Researcher: The target is a frameshift mutant of the Alphabaculovirus 25K FP protein, possibly just one domain, and the binder is a nanobody.

Target sequence: METDLINVPILKSLIKHEIDRSVNDNMSVIKGKIKKLENDKLNDTVEIYGIHDRKLYNKKIRNNYVRKICTLLDLDYRLVAETDFEKNHICVKLSNAVTAKEWQTRSREVRLKNYDLDIDYDGPVKIFVAATAEHKQLLKKNS

Starting nanobody: QVQLVESGGGLVQPGRSLRLSCAASGYTFPIPVMAWYRQAPGKQRELVASIGYFGKTRYADSVKGRFTISRDNGKNTVYLQMNSLKPEDTAVYYCNVGYGRYWGQGTQVTVSS

Here is the predicted structure of the unmutated complex.
């Protein structure tokens, strides 16, 4: 058929366009899945700010505060997998993202202060679900 | 909703004692800090004593050594043992939780001859 020979460049272009579209669609899906996995990895971690104690690098002291927080927020300390201290906050790894969101929600309801932890300082203690650096920047812009 | 019921106020002679109680109900979480405030006529409301869930206490300087705050976490109840009462302790005493969020109706303490 004569139109098939004339249309070979057009057909190659259409095939290339369809391949490129399929690759772009798959990359968009993969990028979306990667972003979700990165957020899910952090979603089971909470960050505790505002505890006025210079010894939070000490695991025993840090874990004692986390235990008191669990008591005050009616949370199960057994769901705490581990804790760590970053420069200005405690990181608490929990069993899952639902538990981490529960910590944040109860913190907002109870509005803990350092006095609640037997610390003579009239400042708040706040708990947030951990976020990527990109997400933290968006939260700052909208606060 | 959240209710605070004070009791134990009254008229007493100087040097005598009173014990105030405040029972909290309707609070869905453990109550972190419970406190007693007082207000004398013409004066601002002042902190008398506070107690944390884990037992840490604070006292106004004017009552240290005479007043003892305690709590029963199982009953959500705070107590104020007031010993060696003076006329200057005369005030309406208020129970407080939530750092000023919830207040009782107050109970009158009068110390006079």
């Amino acid at each position: 058929m004569e139109t098939d020979l004339i249309n070979v460049p057009i057909l190659k272009s259409l095939i290339k366009h369809e391949i490129d579209r399929s690759v772009n669609d798959n990359m968009s899906v993969i990028k979306g899945k990667i972003k979700k996995l990165e957020n899910d990895k952090l979603n089971d971690t909470v960050e505790i700010y505002g505890i006025h104690d210079r010894k939070l690098y000490n695991k025993k002291i840090r874990n004692n505060y986390v235990r008191k927080i669990c008591t005050l927020l009616d949370l199960d300390y057994r769901l705490v997998a581990e804790t760590d201290f970053e420069k200005n906050h405690i990181c608490v790894k929990l069993s899952n993202a639902v538990t981490a969101k529960e910590w944040q929600t109860r913190s907002r309801e109870v509005r803990l202060k350092n006095y609640d932890l037997d610390i003579d300082y009239d400042g708040p203690v706040k708990i947030f679900v951990a976020a990527t650096a990109e997400h933290k920047q968006l939260l700052k812009k909208n606060s | 909703q959240v209710q605070l019921v004070e009791s134990g106020g009254g008229l007493v002679q100087p040097g005598r004692s009173l014990r105030l109680s405040c029972a909290a109900s309707g609070y869905t979480f453990p109550i972190p800090v419970m406190a007693w405030y007082r207000q004398a006529p013409g004066k601002q409301r002042e902190l008398v004593a506070s107690i944390g869930y884990f037992g840490k206490t604070r006292y106004a300087d004017s009552v240290k050594g005479r007043f003892t705050i305690s709590r029963d976490n199982g009953k959500n109840t705070v107590y104020l043992q007031m010993n060696s009462l003076k006329p200057e302790d005369t005030a309406v005493y208020y129970c407080n939780v939530g750092y000023g969020r919830y207040w009782g109706q107050g109970t009158q303490v009068t110390v006079s001859s």

Numbering runs sequentially along each chain. Where is the site?

Modeller: It spans the target's helical residues Lys68, Thr71 to Leu73, Arg106, Glu109, Val110, Tyr115 and Asp116, plus loops that include the acidic Asp118, Asp120 and Asp122. All structures and binding effects here come from computation, not measurement. Each mutant is built on and compared with the best design so far, the reference.

Researcher: What does R101Y, in CDR3, do?

Modeller: Predicted binding is weaker. Arg101 only grazes target Glu109, but tyrosine finds no lasting partner, and binder Phe29 loses touch with target Leu73.

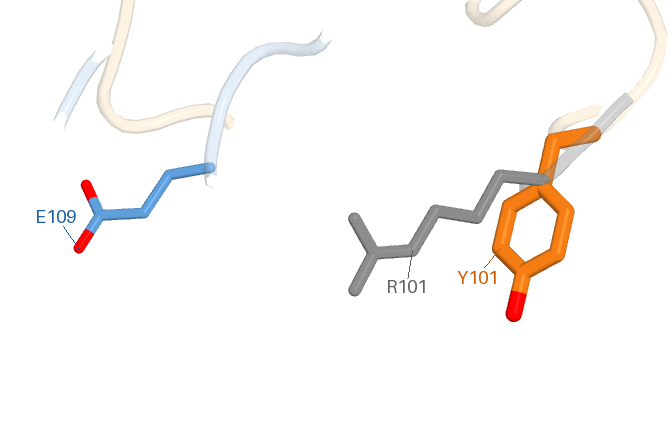
R101Y near target Glu109, with the old side chain gray, the new one orange and target residues blue. Each close-up shows one of several predicted models, with close polar atoms joined by dashes; only those that persist from model to model count as bonds in the text.

Researcher: And V33T in CDR1 with I51T in CDR2?

Modeller: Predicted binding is stronger, so this becomes the reference. Valine merely rests against target Asp116, while the similarly shaped threonine hydrogen-bonds to it and meets target Tyr115. Thr51 brushes that tyrosine, and binder Ser50 gains a backbone hydrogen bond to it. Binder Pro32 gains target Val110 and Leu112, though Phe29 loses target Leu73. The hydroxyl at 33 plausibly helps, but the edits come together.

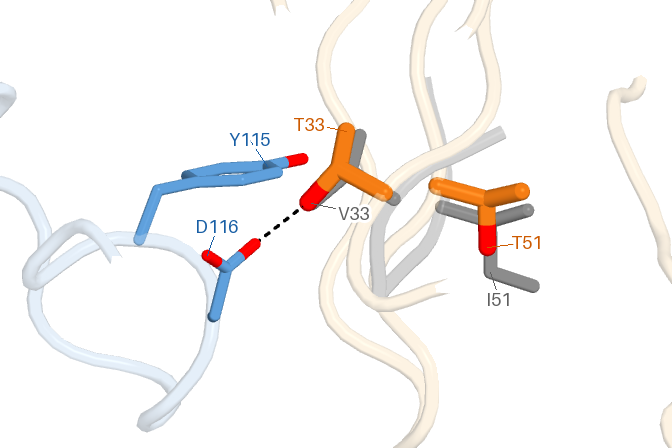
V33T and I51T with target Tyr115 and Asp116.

Researcher: What about F54Y, in CDR2?

Modeller: The mutant is less likely to bind, by the model. Phenylalanine lies against target Lys68, Thr71 and Leu72. Tyrosine hydrogen-bonds to the Lys68 backbone and reaches target Asp118, but gives up Thr71. The original fit may be worth more than an added hydrogen bond.

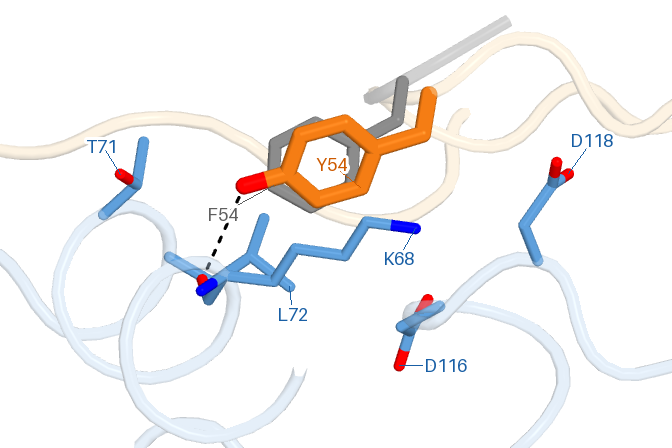
F54Y with target Lys68, Thr71, Leu72 and Asp118.

Researcher: How do G52P and Y53A, both in CDR2, fare?

Modeller: Predicted binding is far weaker, and the nanobody cannot be placed reliably. Alanine removes the ring covering target Thr71 and Leu72, while proline constrains the backbone near target Tyr115. Either could be responsible.

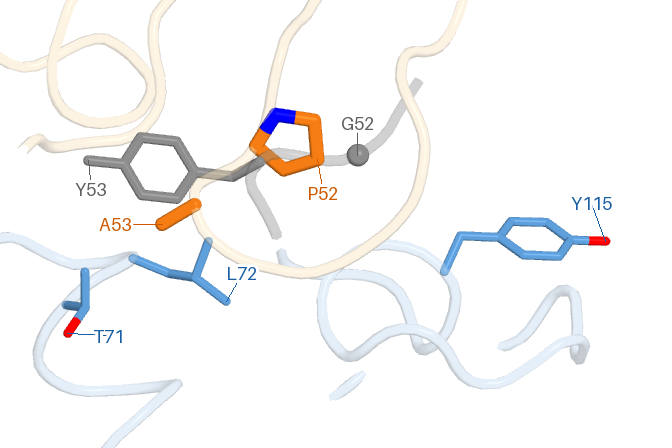
G52P and Y53A with target Thr71, Leu72 and Tyr115.

Researcher: What happens with T33S?

Modeller: It is more likely to bind, by the model, and becomes the reference. Serine keeps the hydrogen bond to target Asp116 and the contact with Tyr115, which binder Ser50 now also nestles against. Dropping a methyl group may allow a closer fit.

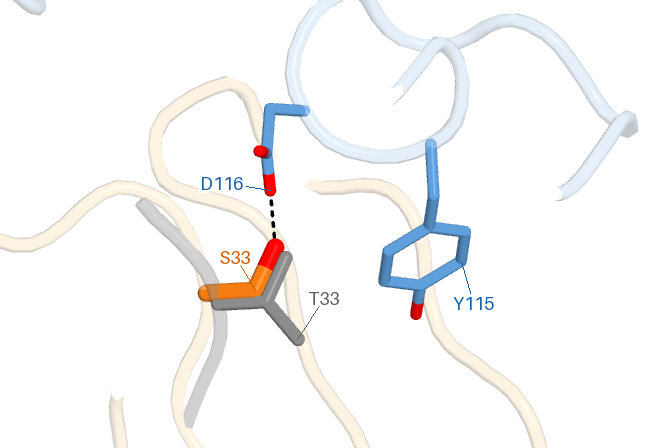
T33S with target Tyr115 and Asp116.

Researcher: And R58L, in CDR2?

Modeller: That gives weaker predicted binding. Arginine lies along target Tyr115 and forms salt bridges with Asp120 and Asp122. Leucine has no charge and hardly reaches the tyrosine. Binder Lys56 picks up a salt bridge to target Asp120, apparently too little to compensate.

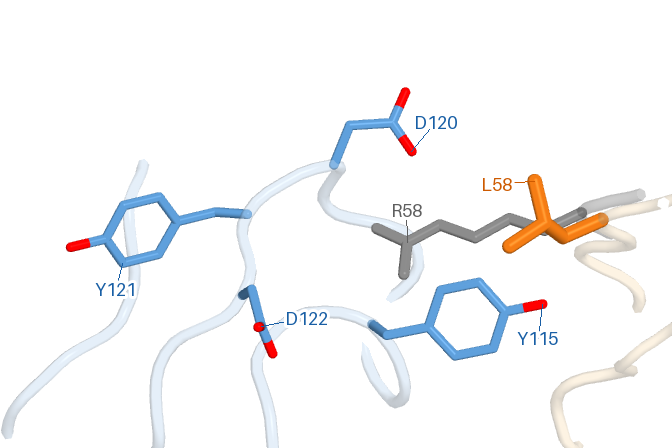
R58L with target Tyr115, Asp120 and Asp122.

Researcher: What does G52T do?

Modeller: Predicted binding is stronger, making this the reference. Glycine scarcely meets target Tyr115, whereas threonine sits against it and hydrogen-bonds to target Asp118. Binder Tyr99 also reaches Tyr115, although binder Lys56 loses its backbone hydrogen bond there. A small polar side chain seems to fill unused space.

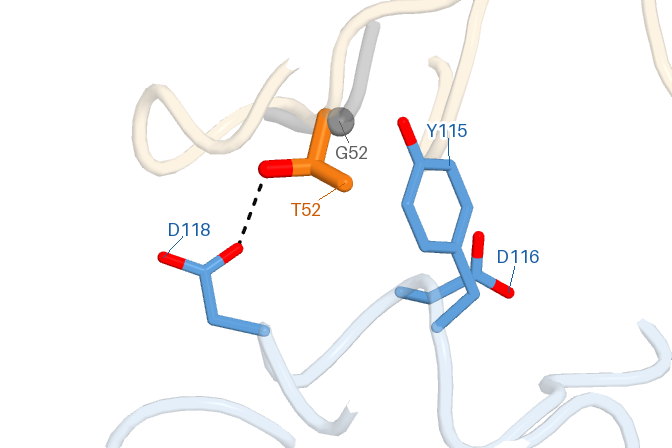
G52T with target Tyr115, Asp116 and Asp118.

Researcher: And T52R, at the same position?

Modeller: By the model, it is far less likely to bind. Arginine replaces threonine's hydrogen bond with salt bridges to target Asp118 and Asp120, but binder Ser50 and Lys56 lose their hold on target Tyr115. Its bulk probably disturbs those neighbours, despite the complementary charge.

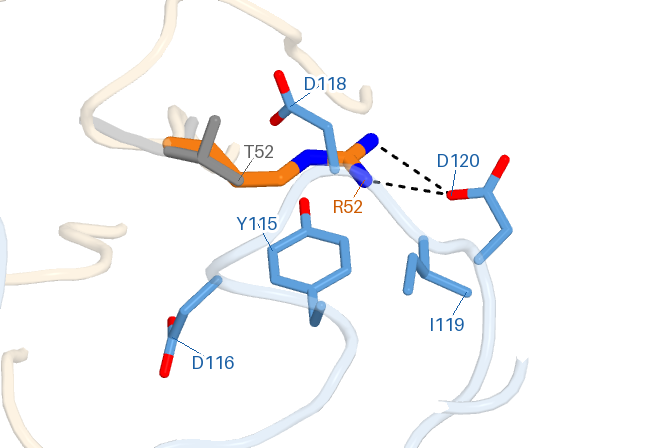
T52R with target Tyr115, Asp118 and Asp120.

Researcher: What about F54Y together with Y99D, in CDR3?

Modeller: Predicted binding is weaker. Tyr54 again loses target Thr71. Asp99 forms a salt bridge with target Lys113 but gives up tyrosine's contact with target Tyr115 and hydrogen bond to Asp116. Since F54Y is unfavorable alone in an earlier reference, the share due to Y99D is unclear.

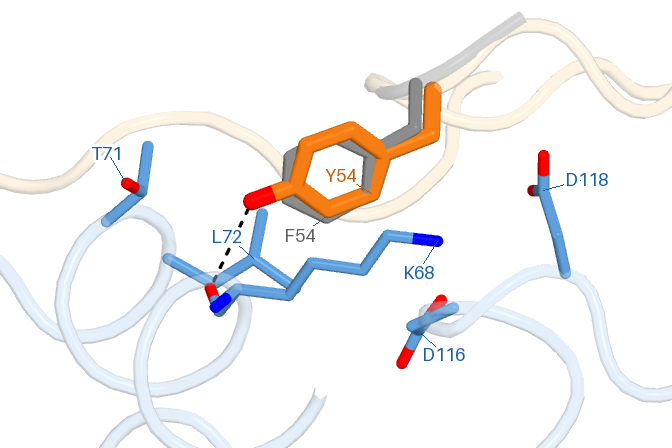
F54Y with target Lys68, Thr71 and Leu72.

Researcher: How about T57M in CDR2 with R101D?

Modeller: This mutant is less likely to bind, by the model. Either residue at 57 just skims target Tyr115. Asp101 turns a like-charge encounter with target Arg111 into a salt bridge, but loses arginine's hydrogen bond to the target Glu109 backbone. Binder Phe29 also loses Glu109, and Tyr99 loses target Tyr115. Those losses may outweigh the charge pairing.

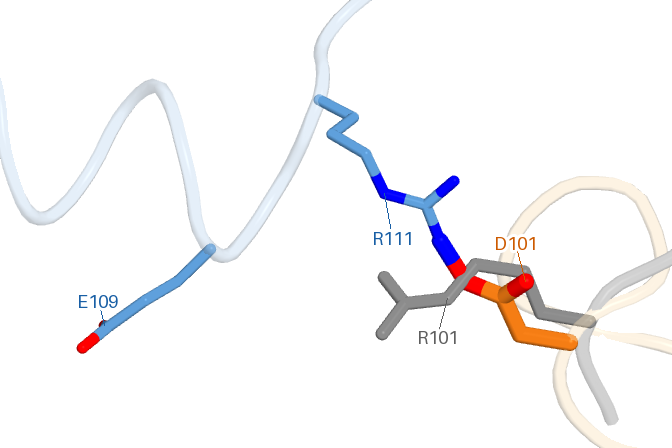
R101D with target Glu109 and Arg111.

Researcher: And P32Y, in CDR1, with Y99L?

Modeller: The pair makes predicted binding far weaker. Proline tucks among target Leu72, Val110, Leu112 and Asp116, while the bulkier tyrosine only grazes Glu109 and Val110. Leu99 keeps target Lys113 but loses Tyr115 and the Asp116 hydrogen bond. Both positions lose contacts, so neither takes sole blame.

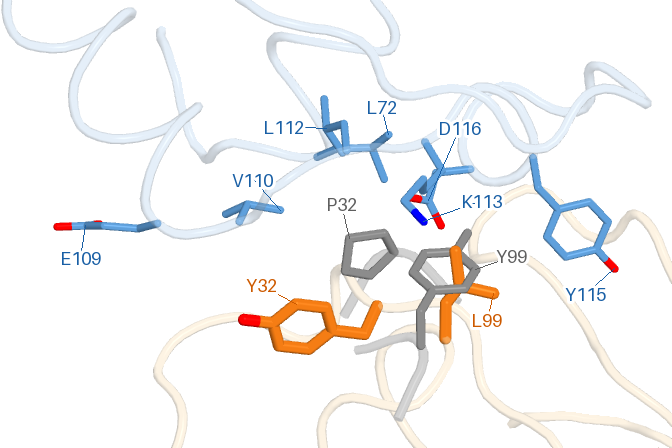
P32Y and Y99L with target Leu72, Val110, Lys113, Tyr115 and Asp116.

Researcher: What do T51I and K56N, both in CDR2, do?

Modeller: Predicted binding is about the same, and the reference stands. Position 51 remains at the fringe of target Tyr115. Asn56 loses lysine's contact with target Asp120, but keeps Asp118 and makes a backbone hydrogen bond to Tyr115. Both positions look tolerant, unless their effects cancel.

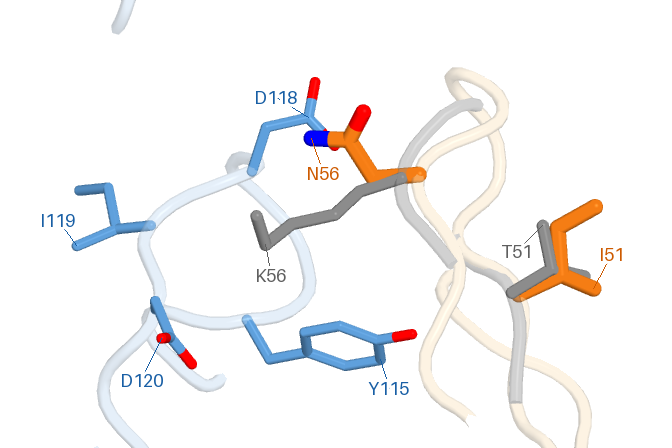
T51I and K56N with target Tyr115, Asp118 and Asp120.

Researcher: What about P32T?

Modeller: It is less likely to bind, by the model. Threonine keeps target Val110 and Asp116 but loses Leu72 and Leu112. Despite some new contacts elsewhere, binder Ser33 loses its hydrogen bond to target Asp116, and Ser50 its backbone bond to Tyr115. Proline's rigid ring may both fill this hydrophobic spot and position its neighbour.

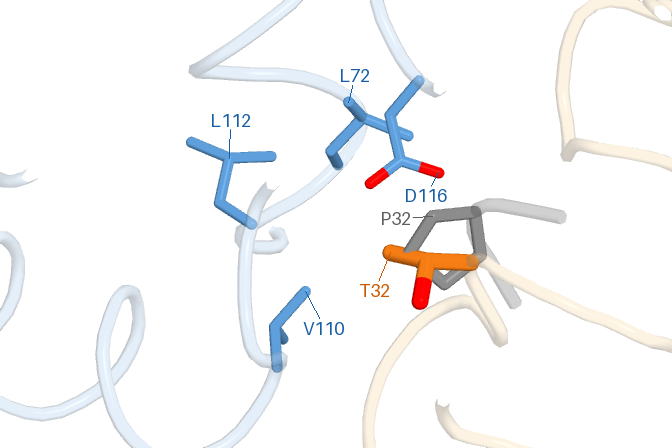
P32T with target Leu72, Val110, Leu112 and Asp116.

Researcher: And F29H, in CDR1, with F54D?

Modeller: Predicted binding is much weaker, with no dependable arrangement of the complex. Phe29 normally covers target Leu73, Arg106, Glu109 and Val110, and Phe54 covers target Lys68, Thr71 and Leu72. Polar replacements probably suit these partly hydrophobic surfaces poorly, though the two effects cannot be separated.

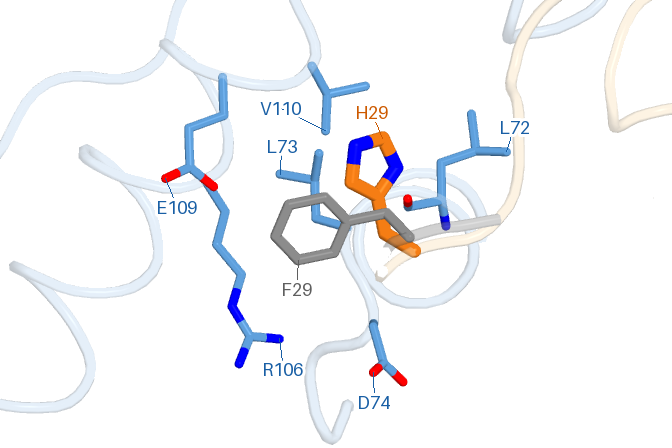
F29H, overlaid on the reference pose, with target Leu73, Arg106, Glu109 and Val110.

Researcher: What does T57H do?

Modeller: It leaves predicted binding essentially unchanged, so the reference stays. Histidine, like threonine, only brushes target Tyr115, suggesting a peripheral position.

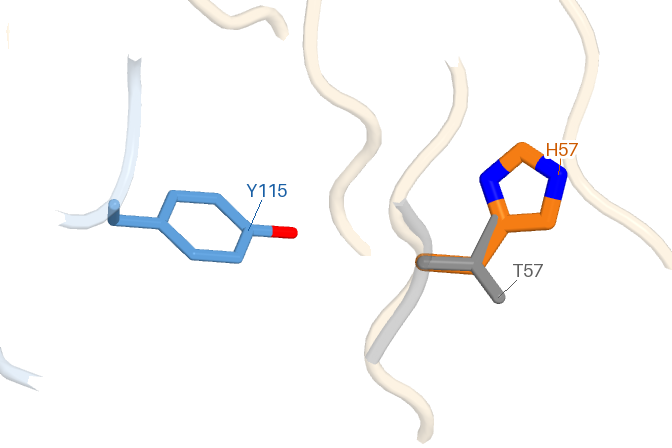
T57H with target Tyr115.

Researcher: How about S33G with Y53N?

Modeller: The mutant is much less likely to bind, by the model, and its placement is uncertain. Glycine removes the hydroxyl that bonds to target Asp116, and asparagine removes the ring against target Thr71 and Leu72. Either loss could matter.

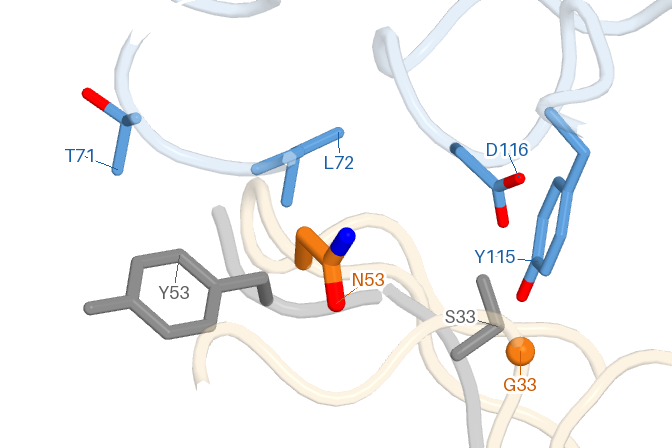
S33G and Y53N, overlaid on the reference pose, with target Thr71, Leu72, Tyr115 and Asp116.

Researcher: And F29W?

Modeller: Predicted binding hardly changes, and the reference stays. Tryptophan keeps target Val110 but loses phenylalanine's contacts with Leu73, Arg106 and Glu109. The contacts don't explain why this costs so little.

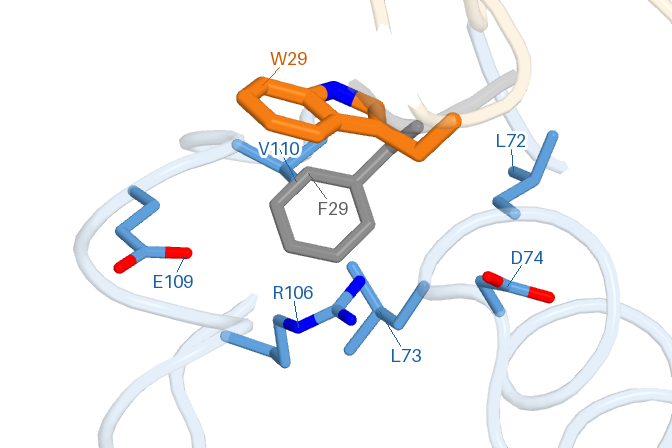
F29W with target Leu73, Arg106, Glu109 and Val110.

Researcher: Which design is best overall?

Modeller: The one carrying V33S, I51T and G52T. Its predicted binding is far stronger than the starting nanobody's, and its interface is confidently modelled.

Final nanobody: QVQLVESGGGLVQPGRSLRLSCAASGYTFPIPSMAWYRQAPGKQRELVASTTYFGKTRYADSVKGRFTISRDNGKNTVYLQMNSLKPEDTAVYYCNVGYGRYWGQGTQVTVSS

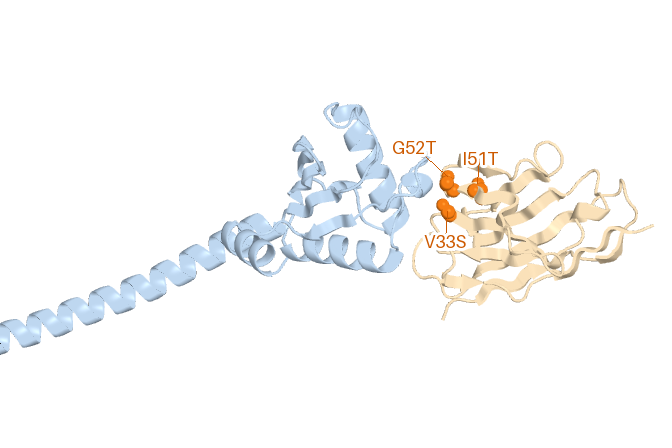
The final complex, with the target pale blue, the binder pale orange and side chains that differ from the start as orange spheres.

Researcher: What does this target want from a binder?

Modeller: The predictions favor small hydroxyl side chains around target Tyr115, with binder Ser33 bonding to Asp116, Thr52 to Asp118 and Ser50 to Tyr115 itself. They favor compact Pro32 among the target's hydrophobic residues, Phe54 against the helix bearing target Leu72, and positively charged Arg58 facing target Asp120 and Asp122. Binder Arg101 also seems worth keeping, as do aromatic rings at 29, 53 and 99, though the rings are only removed in paired edits. Binder positions 51, 56 and 57 appear more forgiving. The predictions argue against bulk at 52, replacing Pro32, and adding salt bridges or hydrogen bonds at the expense of an existing close fit.